Designing a minibinder against the small subunit of exodeoxyribonuclease 7

A lone cysteine lay in the binding site, on a helical surface where leucines ran between charged side chains. It belonged to our target, the exodeoxyribonuclease 7 small subunit from a Chloroflexota bacterium. All structures and outcomes here were computed from predicted interfaces, not measured.

The target: MSEELTYEQALELLDRKLKALEDGDLSLDAALSVVDEARTYLRVCEQRLEEARKRIEVRPEGAGLEGPR

The starting binder, 89 residues long: MSLEEKFKEAIEKIKEELKKLKEVDPDDLEEIIEIIKDGIKYSLEALLYIAIAFKNSKNLSEEMKKLIKEFAKVSLEFRKVSKELLKKN

Structure prediction before any mutation:
């Protein structure tokens, strides 16, 4: 998967990995792969949220109100 | 500090952030983003501990298995709450 995942796309993929962990019937190799993928998707989410936070600090209107540009 | 204790502590911190997320003003986007970022930080720590546990032992203790399920449940709930808040803008 490319590193161009959106926040929502990364969350969807993360949800699937968390559900696999919750089930708990994973082989050792599958569990490590699931953990690795979950961490990857969380880092994408972290990156997208940091980008969004920076826009709020510079232009707070981007968070909820379309005020002046 | 044992691996299990560190993992349990990370789960408790995620639960604290989830509580904050459920109580935050839904119009306070800056606070919502900060809470979610903190939740992600603790989730990354928890996942690191899970990875270490699997690498160090072919047979996880019953306590570790229980904690992994608890982490997953709390993380899915956190994800659900955060999604609803961010969709409201």
């Amino acid at each position: 998967m490319s590193e161009e995942l959106t926040y929502e796309q990364a969350l969807e993929l993360l949800d699937r990995k968390l559900k696999a962990l919750e089930d708990g019937d994973l082989s050792l190799d599958a569990a490590l792969s699931v953990v690795d993928e979950a961490r990857t998707y969380l880092r994408v989410c972290e990156q997208r949220l940091e980008e969004a936070r920076k826009r709020i600090e510079v232009r707070p209107e981007g968070a909820g109100l379309e005020g002046p540009r | 500090m044992s691996l299990e204790e560190k993992f349990k502590e990370a789960i408790e911190k995620i639960k604290e952030e989830l509580k904050k997320l459920k109580e935050v003003d839904p119009d306070d986007l800056e606070e919502i983003i900060e809470i979610i970022k903190d939740g992600i930080k603790y989730s990354l720590e928890a996942l690191l501990y899970i990875a270490i546990a699997f690498k160090n032992s072919k047979n996880l203790s019953e306590e570790m298995k229980k904690l992994i399920k608890e982490f997953a449940k709390v993380s899915l709930e956190f994800r659900k709450v955060s999604k609803e808040l961010l969709k409201k803008n």

The binder's second helix laid a hydrophobic stripe along the target from Leu28 to Ile56, with binder Ile40 against that cysteine, Cys45. Its third helix covered the target from Tyr7 to Glu22. Each design was made from, and compared with, the best so far, which we'll call the reference.

1. K37S+L47V+A51Q was predicted to bind worse. On the binder's second helix, Ser37 gave up lysine's salt bridge to target Glu50, and the shorter Val47 kept target Arg39 but no longer reached Val35 or Ala38. Gln51 picked up Val35, though a polar amide may have been a poor substitute for leucine against that greasy side chain.

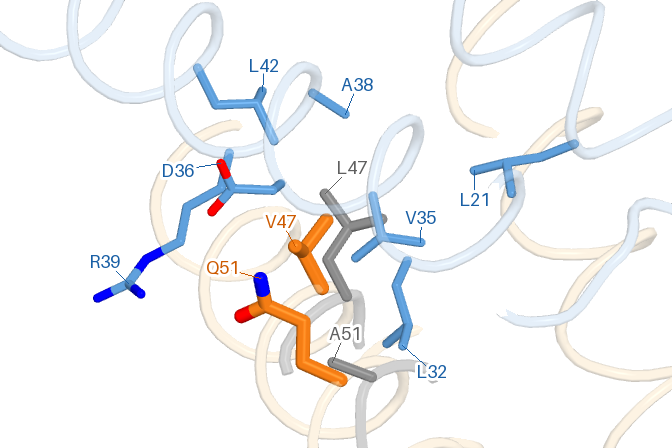
L47V and A51Q near target Val35, Ala38 and Arg39, with old side chains gray, new ones orange and target residues blue. Each close-up shows one of several predicted models, with close polar atoms joined by dashes; the discussion ignores those that don't recur across predictions.

2. With K37Q+K55R, the design was predicted to bind better, and it became the reference. Binder Lys37 had paired with target Glu50 but also sat near the positive Arg53. Neutral glutamine hydrogen-bonded to target Glu46 and Glu50 and stayed against Leu49, plausibly keeping polar partners without the repulsion. Arg55 only grazed target Leu32, where lysine had rested. Neither mutation was tested alone.

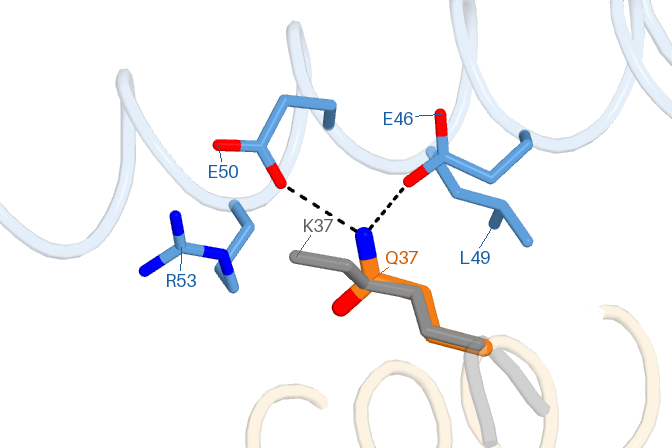
K37Q with target Glu46, Leu49, Glu50 and Arg53.

3. I40P+A51V was predicted to bind far worse, and the binder could not be placed reliably. Its Ile40 had covered target Leu42, Cys45 and Glu46, while Ala51 had skimmed Leu32 and Val35. Proline lacks the backbone hydrogen a helix needs and may have distorted the second helix, although valine could have contributed.

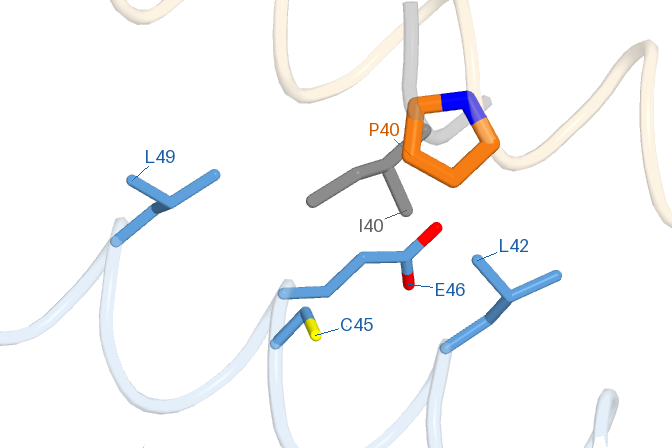
I40P with target Leu42, Cys45, Glu46 and Leu49.

4. K87R left predicted binding about the same. Near the end of the binder's third helix, neither lysine nor arginine held a lasting contact with the target, and the mutation was not kept.

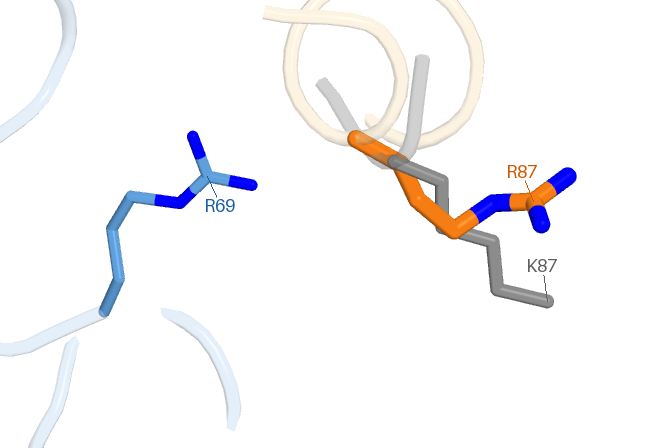
K87R with target Arg69.

5. The single mutation I33K gave a design predicted to bind far worse. Binder Ile33 had nestled against target Leu49 and Arg53, and with lysine no dependable arrangement emerged. A positive charge probably suited neither the hydrophobic leucine nor the positive arginine.

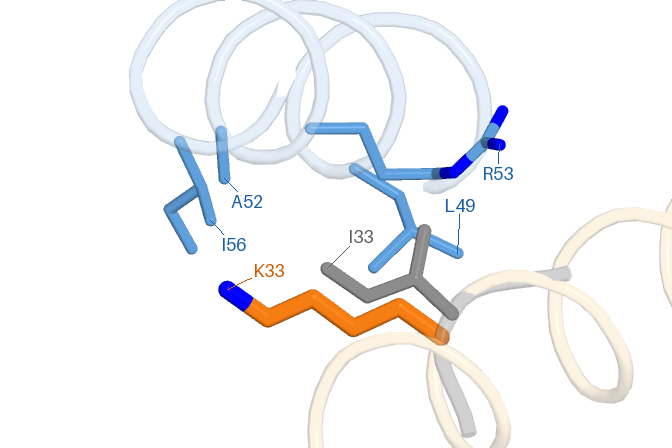
I33K with target Leu49, Ala52, Arg53 and Ile56.

6. For I33S+Q37W+L47D, predicted binding was far worse, with no trustworthy model of the complex. The mutations removed the isoleucine on target Leu49, the glutamine bonded to Glu46 and Glu50, and the leucine on Val35, Ala38 and Arg39. Making two positions of the hydrophobic stripe polar was a likely cause, but the bulky tryptophan could not be excluded.

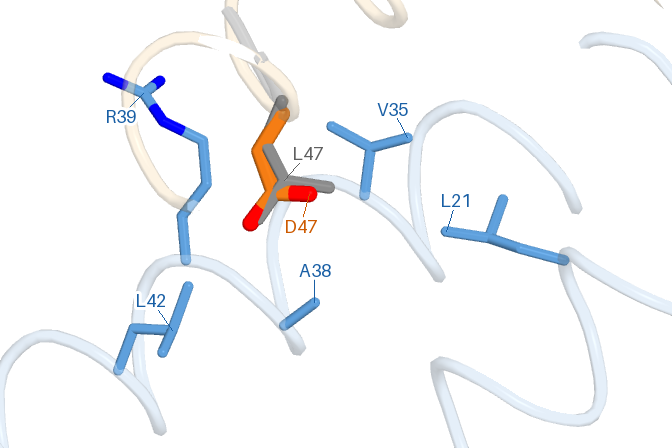
L47D, laid onto the earlier design's pose, with target Val35, Ala38, Arg39 and Leu42.

7. A72V was predicted to bind about as well as the reference. On the binder's third helix, alanine had touched target Leu21 and Glu22, whereas valine touched Leu18 and Glu22. Trading one leucine for another appeared to be an even exchange, and the reference stood.

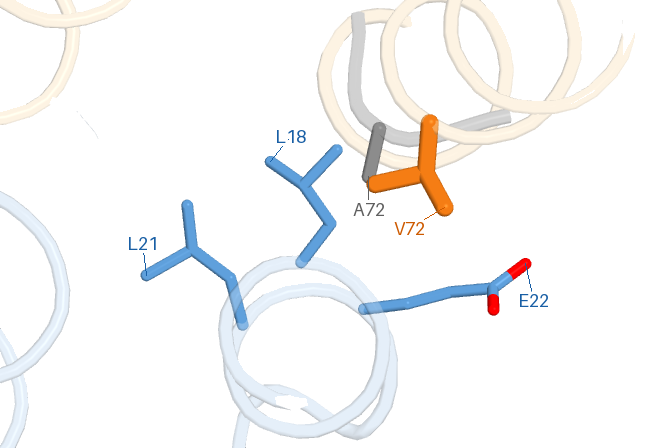
A72V with target Leu18, Leu21 and Glu22.

8. A72V+S75A+L76I made no appreciable difference to predicted binding. Binder Val72 again reached target Leu18, but Ala75 drew away from it, and Ile76 kept only Lys19 of leucine's partners Asp15, Leu18 and Lys19. Elsewhere, binder Ile50 gained target Leu21. Gains and losses may have cancelled, and nothing was carried forward.

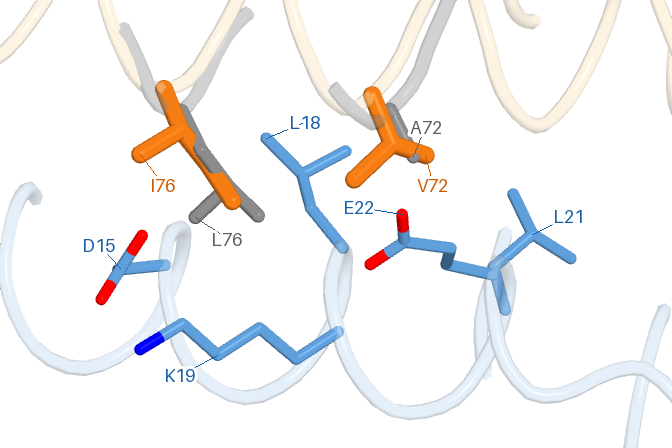
L76I and A72V with target Asp15, Leu18, Lys19 and Glu22.

9. The design with I33D+I40E+F54Y was predicted to bind far worse. Binder Asp33 formed a salt bridge with target Arg53 but lost Leu49. Glu40 left target Leu42 and Cys45 and sat beside the like-charged Glu46. Tyr54 hydrogen-bonded to the backbone of target Leu21 and kept Ala31, losing Leu28 and Leu32. The new polar bonds apparently could not repay the loss of hydrophobic contact.

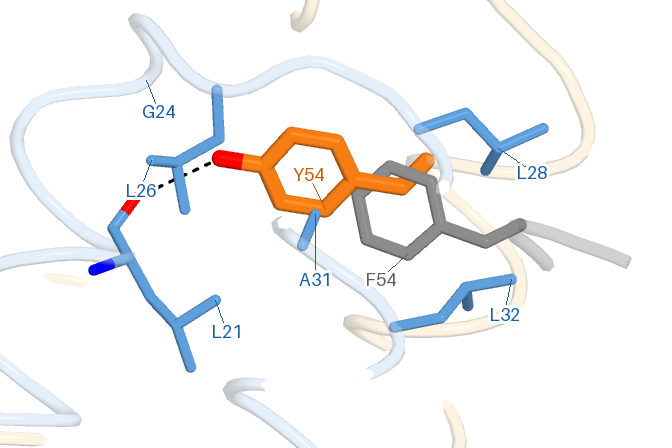
F54Y with target Leu21, Leu28, Ala31 and Leu32.

10. Q37H+A51M was predicted to bind worse. Binder His37 kept a hydrogen bond to target Glu46 but lost glutamine's hold on Glu50 and Leu49, while Met51 settled against target Val35. The losses at position 37 may have been responsible, or position 51 may have had little room for more than alanine.

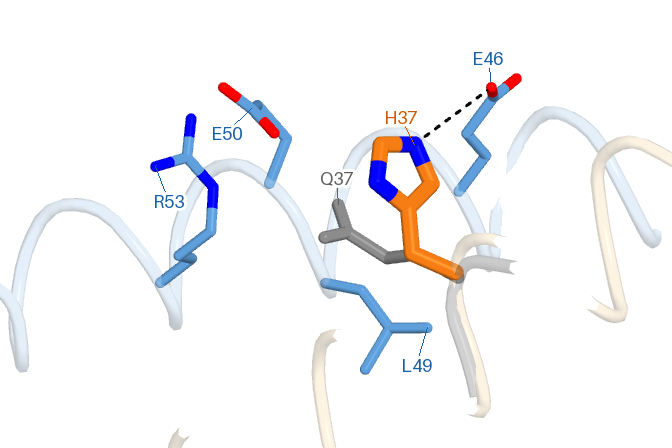
Q37H with target Glu46, Leu49, Glu50 and Arg53.

11. After E30V+S43E+F71L, predicted binding was essentially unchanged. Binder Val30 made less contact with target Ile56 than glutamate had, and Leu71 lost phenylalanine's contact with target Leu18. In return, binder Glu43 leaned on target Leu42, and binder Leu48 on target Arg39. These shifts seemed to balance, and the mutations were set aside.

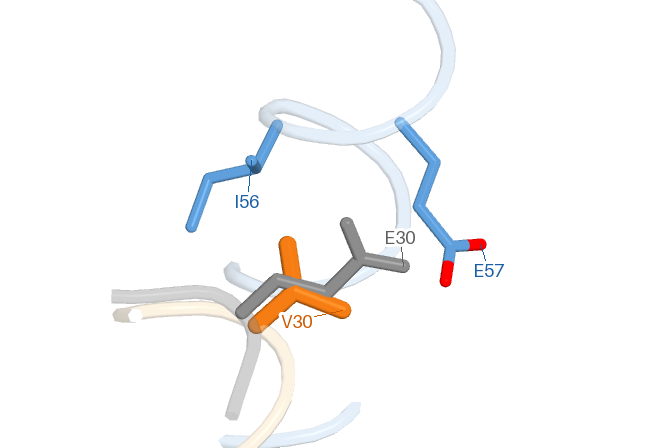
E30V with target Ile56 and Glu57.

12. Q37Y+L47I yielded a design predicted to bind worse. Binder Tyr37 spread across target Glu46, Leu49, Glu50 and Arg53, but hydrogen-bonded only to Glu50. Ile47 added target Leu42 to leucine's contacts. Among the neighbors, binder Glu34 gained a salt bridge to target Arg53, while Ile33 lost target Leu49 and Leu44 lost target Arg39. The added contacts may have displaced more useful ones.

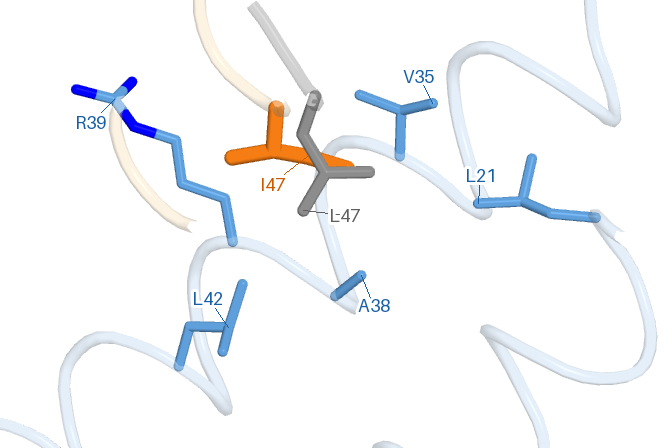
L47I with target Val35, Ala38, Arg39 and Leu42.

13. With L48I, the binder was predicted to bind much as before. Isoleucine lay against target Arg39, which leucine had only brushed. Closer contact with that flexible side chain seemed to add little, and leucine stayed.

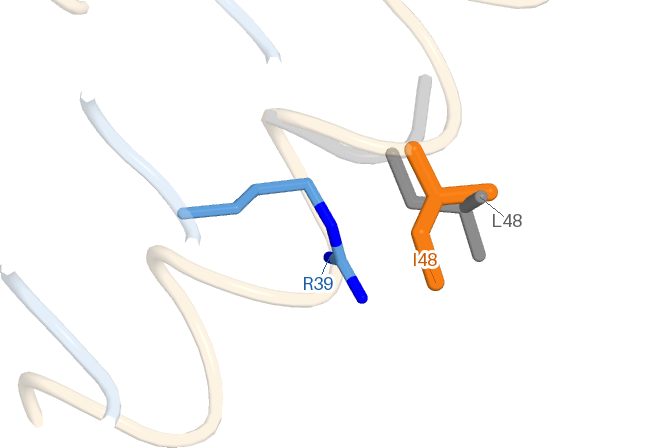
L48I with target Arg39.

14. F54Y+A72V+L76M was predicted to bind better, and all three mutations entered the reference. Binder Tyr54 kept target Ala31 but lost Leu28 and Leu32, Val72 exchanged target Leu21 for Leu18, and Met76 retained target Asp15, Leu18 and Lys19. These contacts did not explain the gain. Since A72V alone had been neutral, the benefit presumably involved the tyrosine, the flexible methionine or the combination.

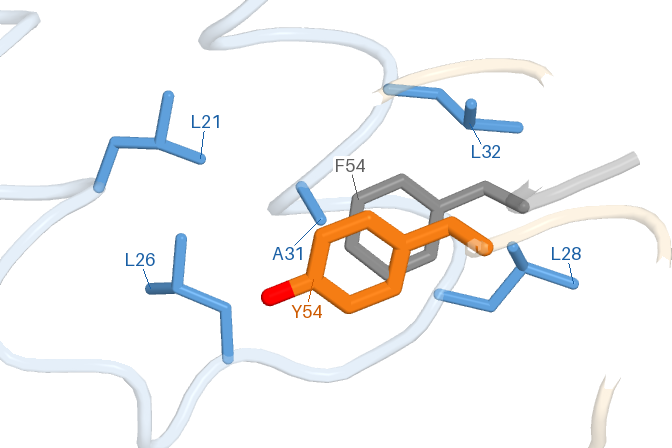
F54Y with target Leu21, Leu26, Leu28, Ala31 and Leu32.

15. L48T left predicted binding level with the new reference and was not adopted. Threonine's hydroxyl turned a glancing contact with target Arg39 into a hydrogen bond. Neither polar nor hydrophobic contact had helped at binder position 48, suggesting that it was peripheral.

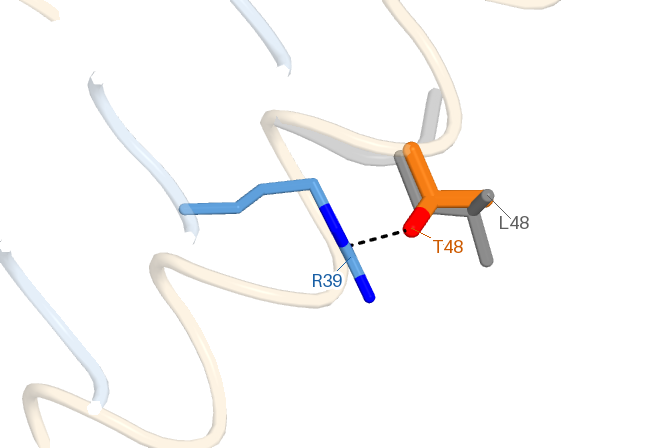
L48T with target Arg39.

16. The K73H design was predicted to bind about equally well. Binder Lys73 had no consistent partner in the reference, whereas histidine hydrogen-bonded to target Glu22. An exposed hydrogen bond competes with water, which may be why this one added so little. Lysine remained.

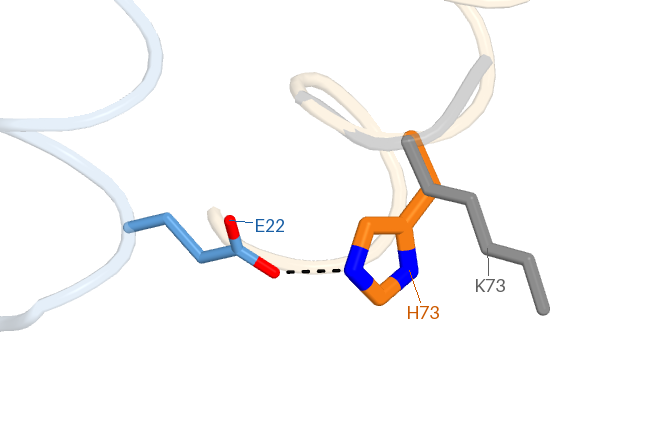
K73H with target Glu22.

17. V72Y was predicted to bind better and became the reference. Binder Tyr72 kept valine's contacts with target Leu18 and Glu22 and extended to Lys19. Binder Lys69 gained a salt bridge to target Glu22, although some contacts faded, including binder Met76 with target Lys19 and binder Leu47 with target Val35. The credit belonged to this one mutation, perhaps because a broad ring could cover both the leucine and the carbon stems of its charged neighbors, as alanine and valine could not.

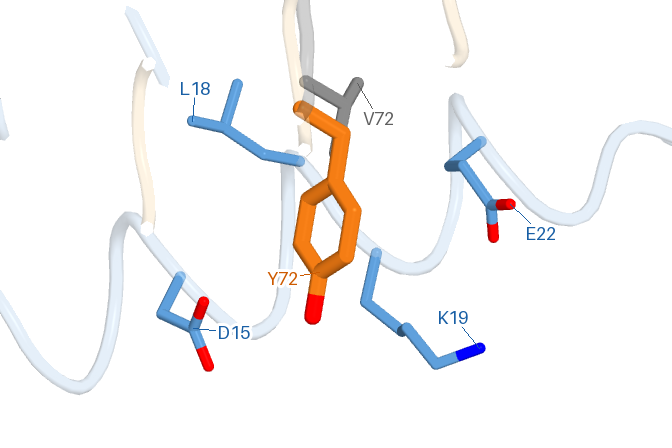
V72Y with target Asp15, Leu18, Lys19 and Glu22.

18. F7L+R79G scarcely altered predicted binding and was not retained. Position 7, on the binder's first helix, had no regular target partner before or after. Gly79 gave up arginine's salt bridge to target Asp15 and most of its contact with Leu11. Meanwhile, binder Ser82 met and hydrogen-bonded to target Tyr7, and binder Leu47 regained target Val35, possibly making up the difference.

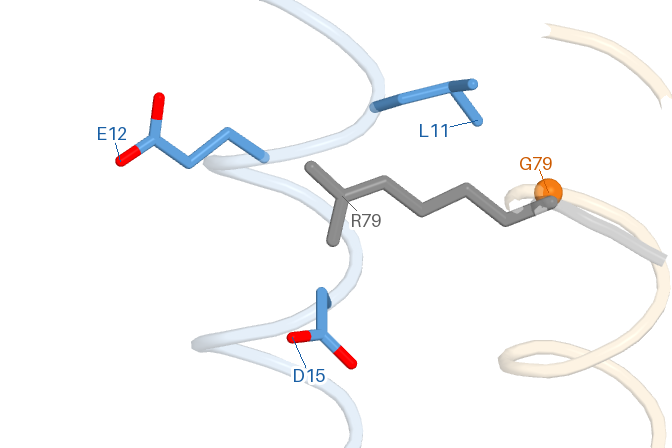
R79G with target Leu11, Glu12 and Asp15.

The best overall was design 17, which carried K37Q+F54Y+K55R+A72Y+L76M relative to the start. It was predicted to bind far better than the starting binder, and its interface was modelled with confidence.

Its sequence: MSLEEKFKEAIEKIKEELKKLKEVDPDDLEEIIEIIQDGIKYSLEALLYIAIAYRNSKNLSEEMKKLIKEFYKVSMEFRKVSKELLKKN

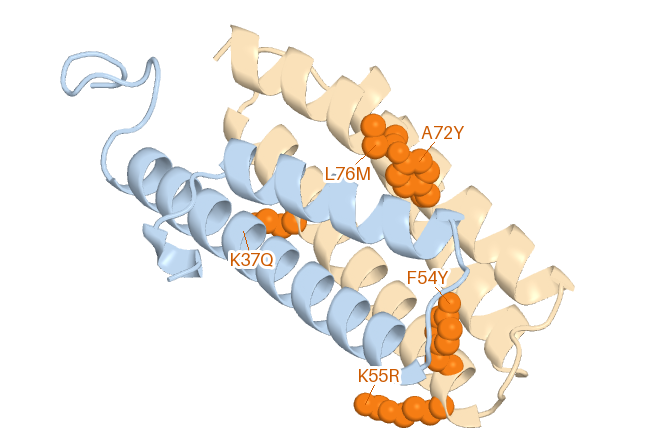
The final complex, with the target pale blue, the binder pale orange and side chains that differ from the start as orange spheres.

So what did this target want? The predictions favored an unbroken hydrophobic stripe on the binder's second helix: Ile33 and Ile36 on target Leu49, Ile40 on Leu42 and Cys45, Leu44 and Leu47 around Arg39, and Ile50 on Leu21 and Val35. Beside it, they favored a neutral glutamine at binder position 37, able to bond to both target Glu46 and Glu50. On the third helix, the clearest preference was for tyrosine at 72, across target Leu18, Lys19 and Glu22. Binder Tyr54, Arg55 and Met76, like Gln37, were supported only in combination.

The predictions went against charge at binder position 33, most directly lysine, and against designs with proline or glutamate at 40. Designs that replaced Leu47 or enlarged Ala51 also fared worse, though always alongside other mutations. New contacts from binder positions 48 and 73 made little difference. Above all, the predictions favored keeping the target's hydrophobic surface covered, even when a new salt bridge was on offer.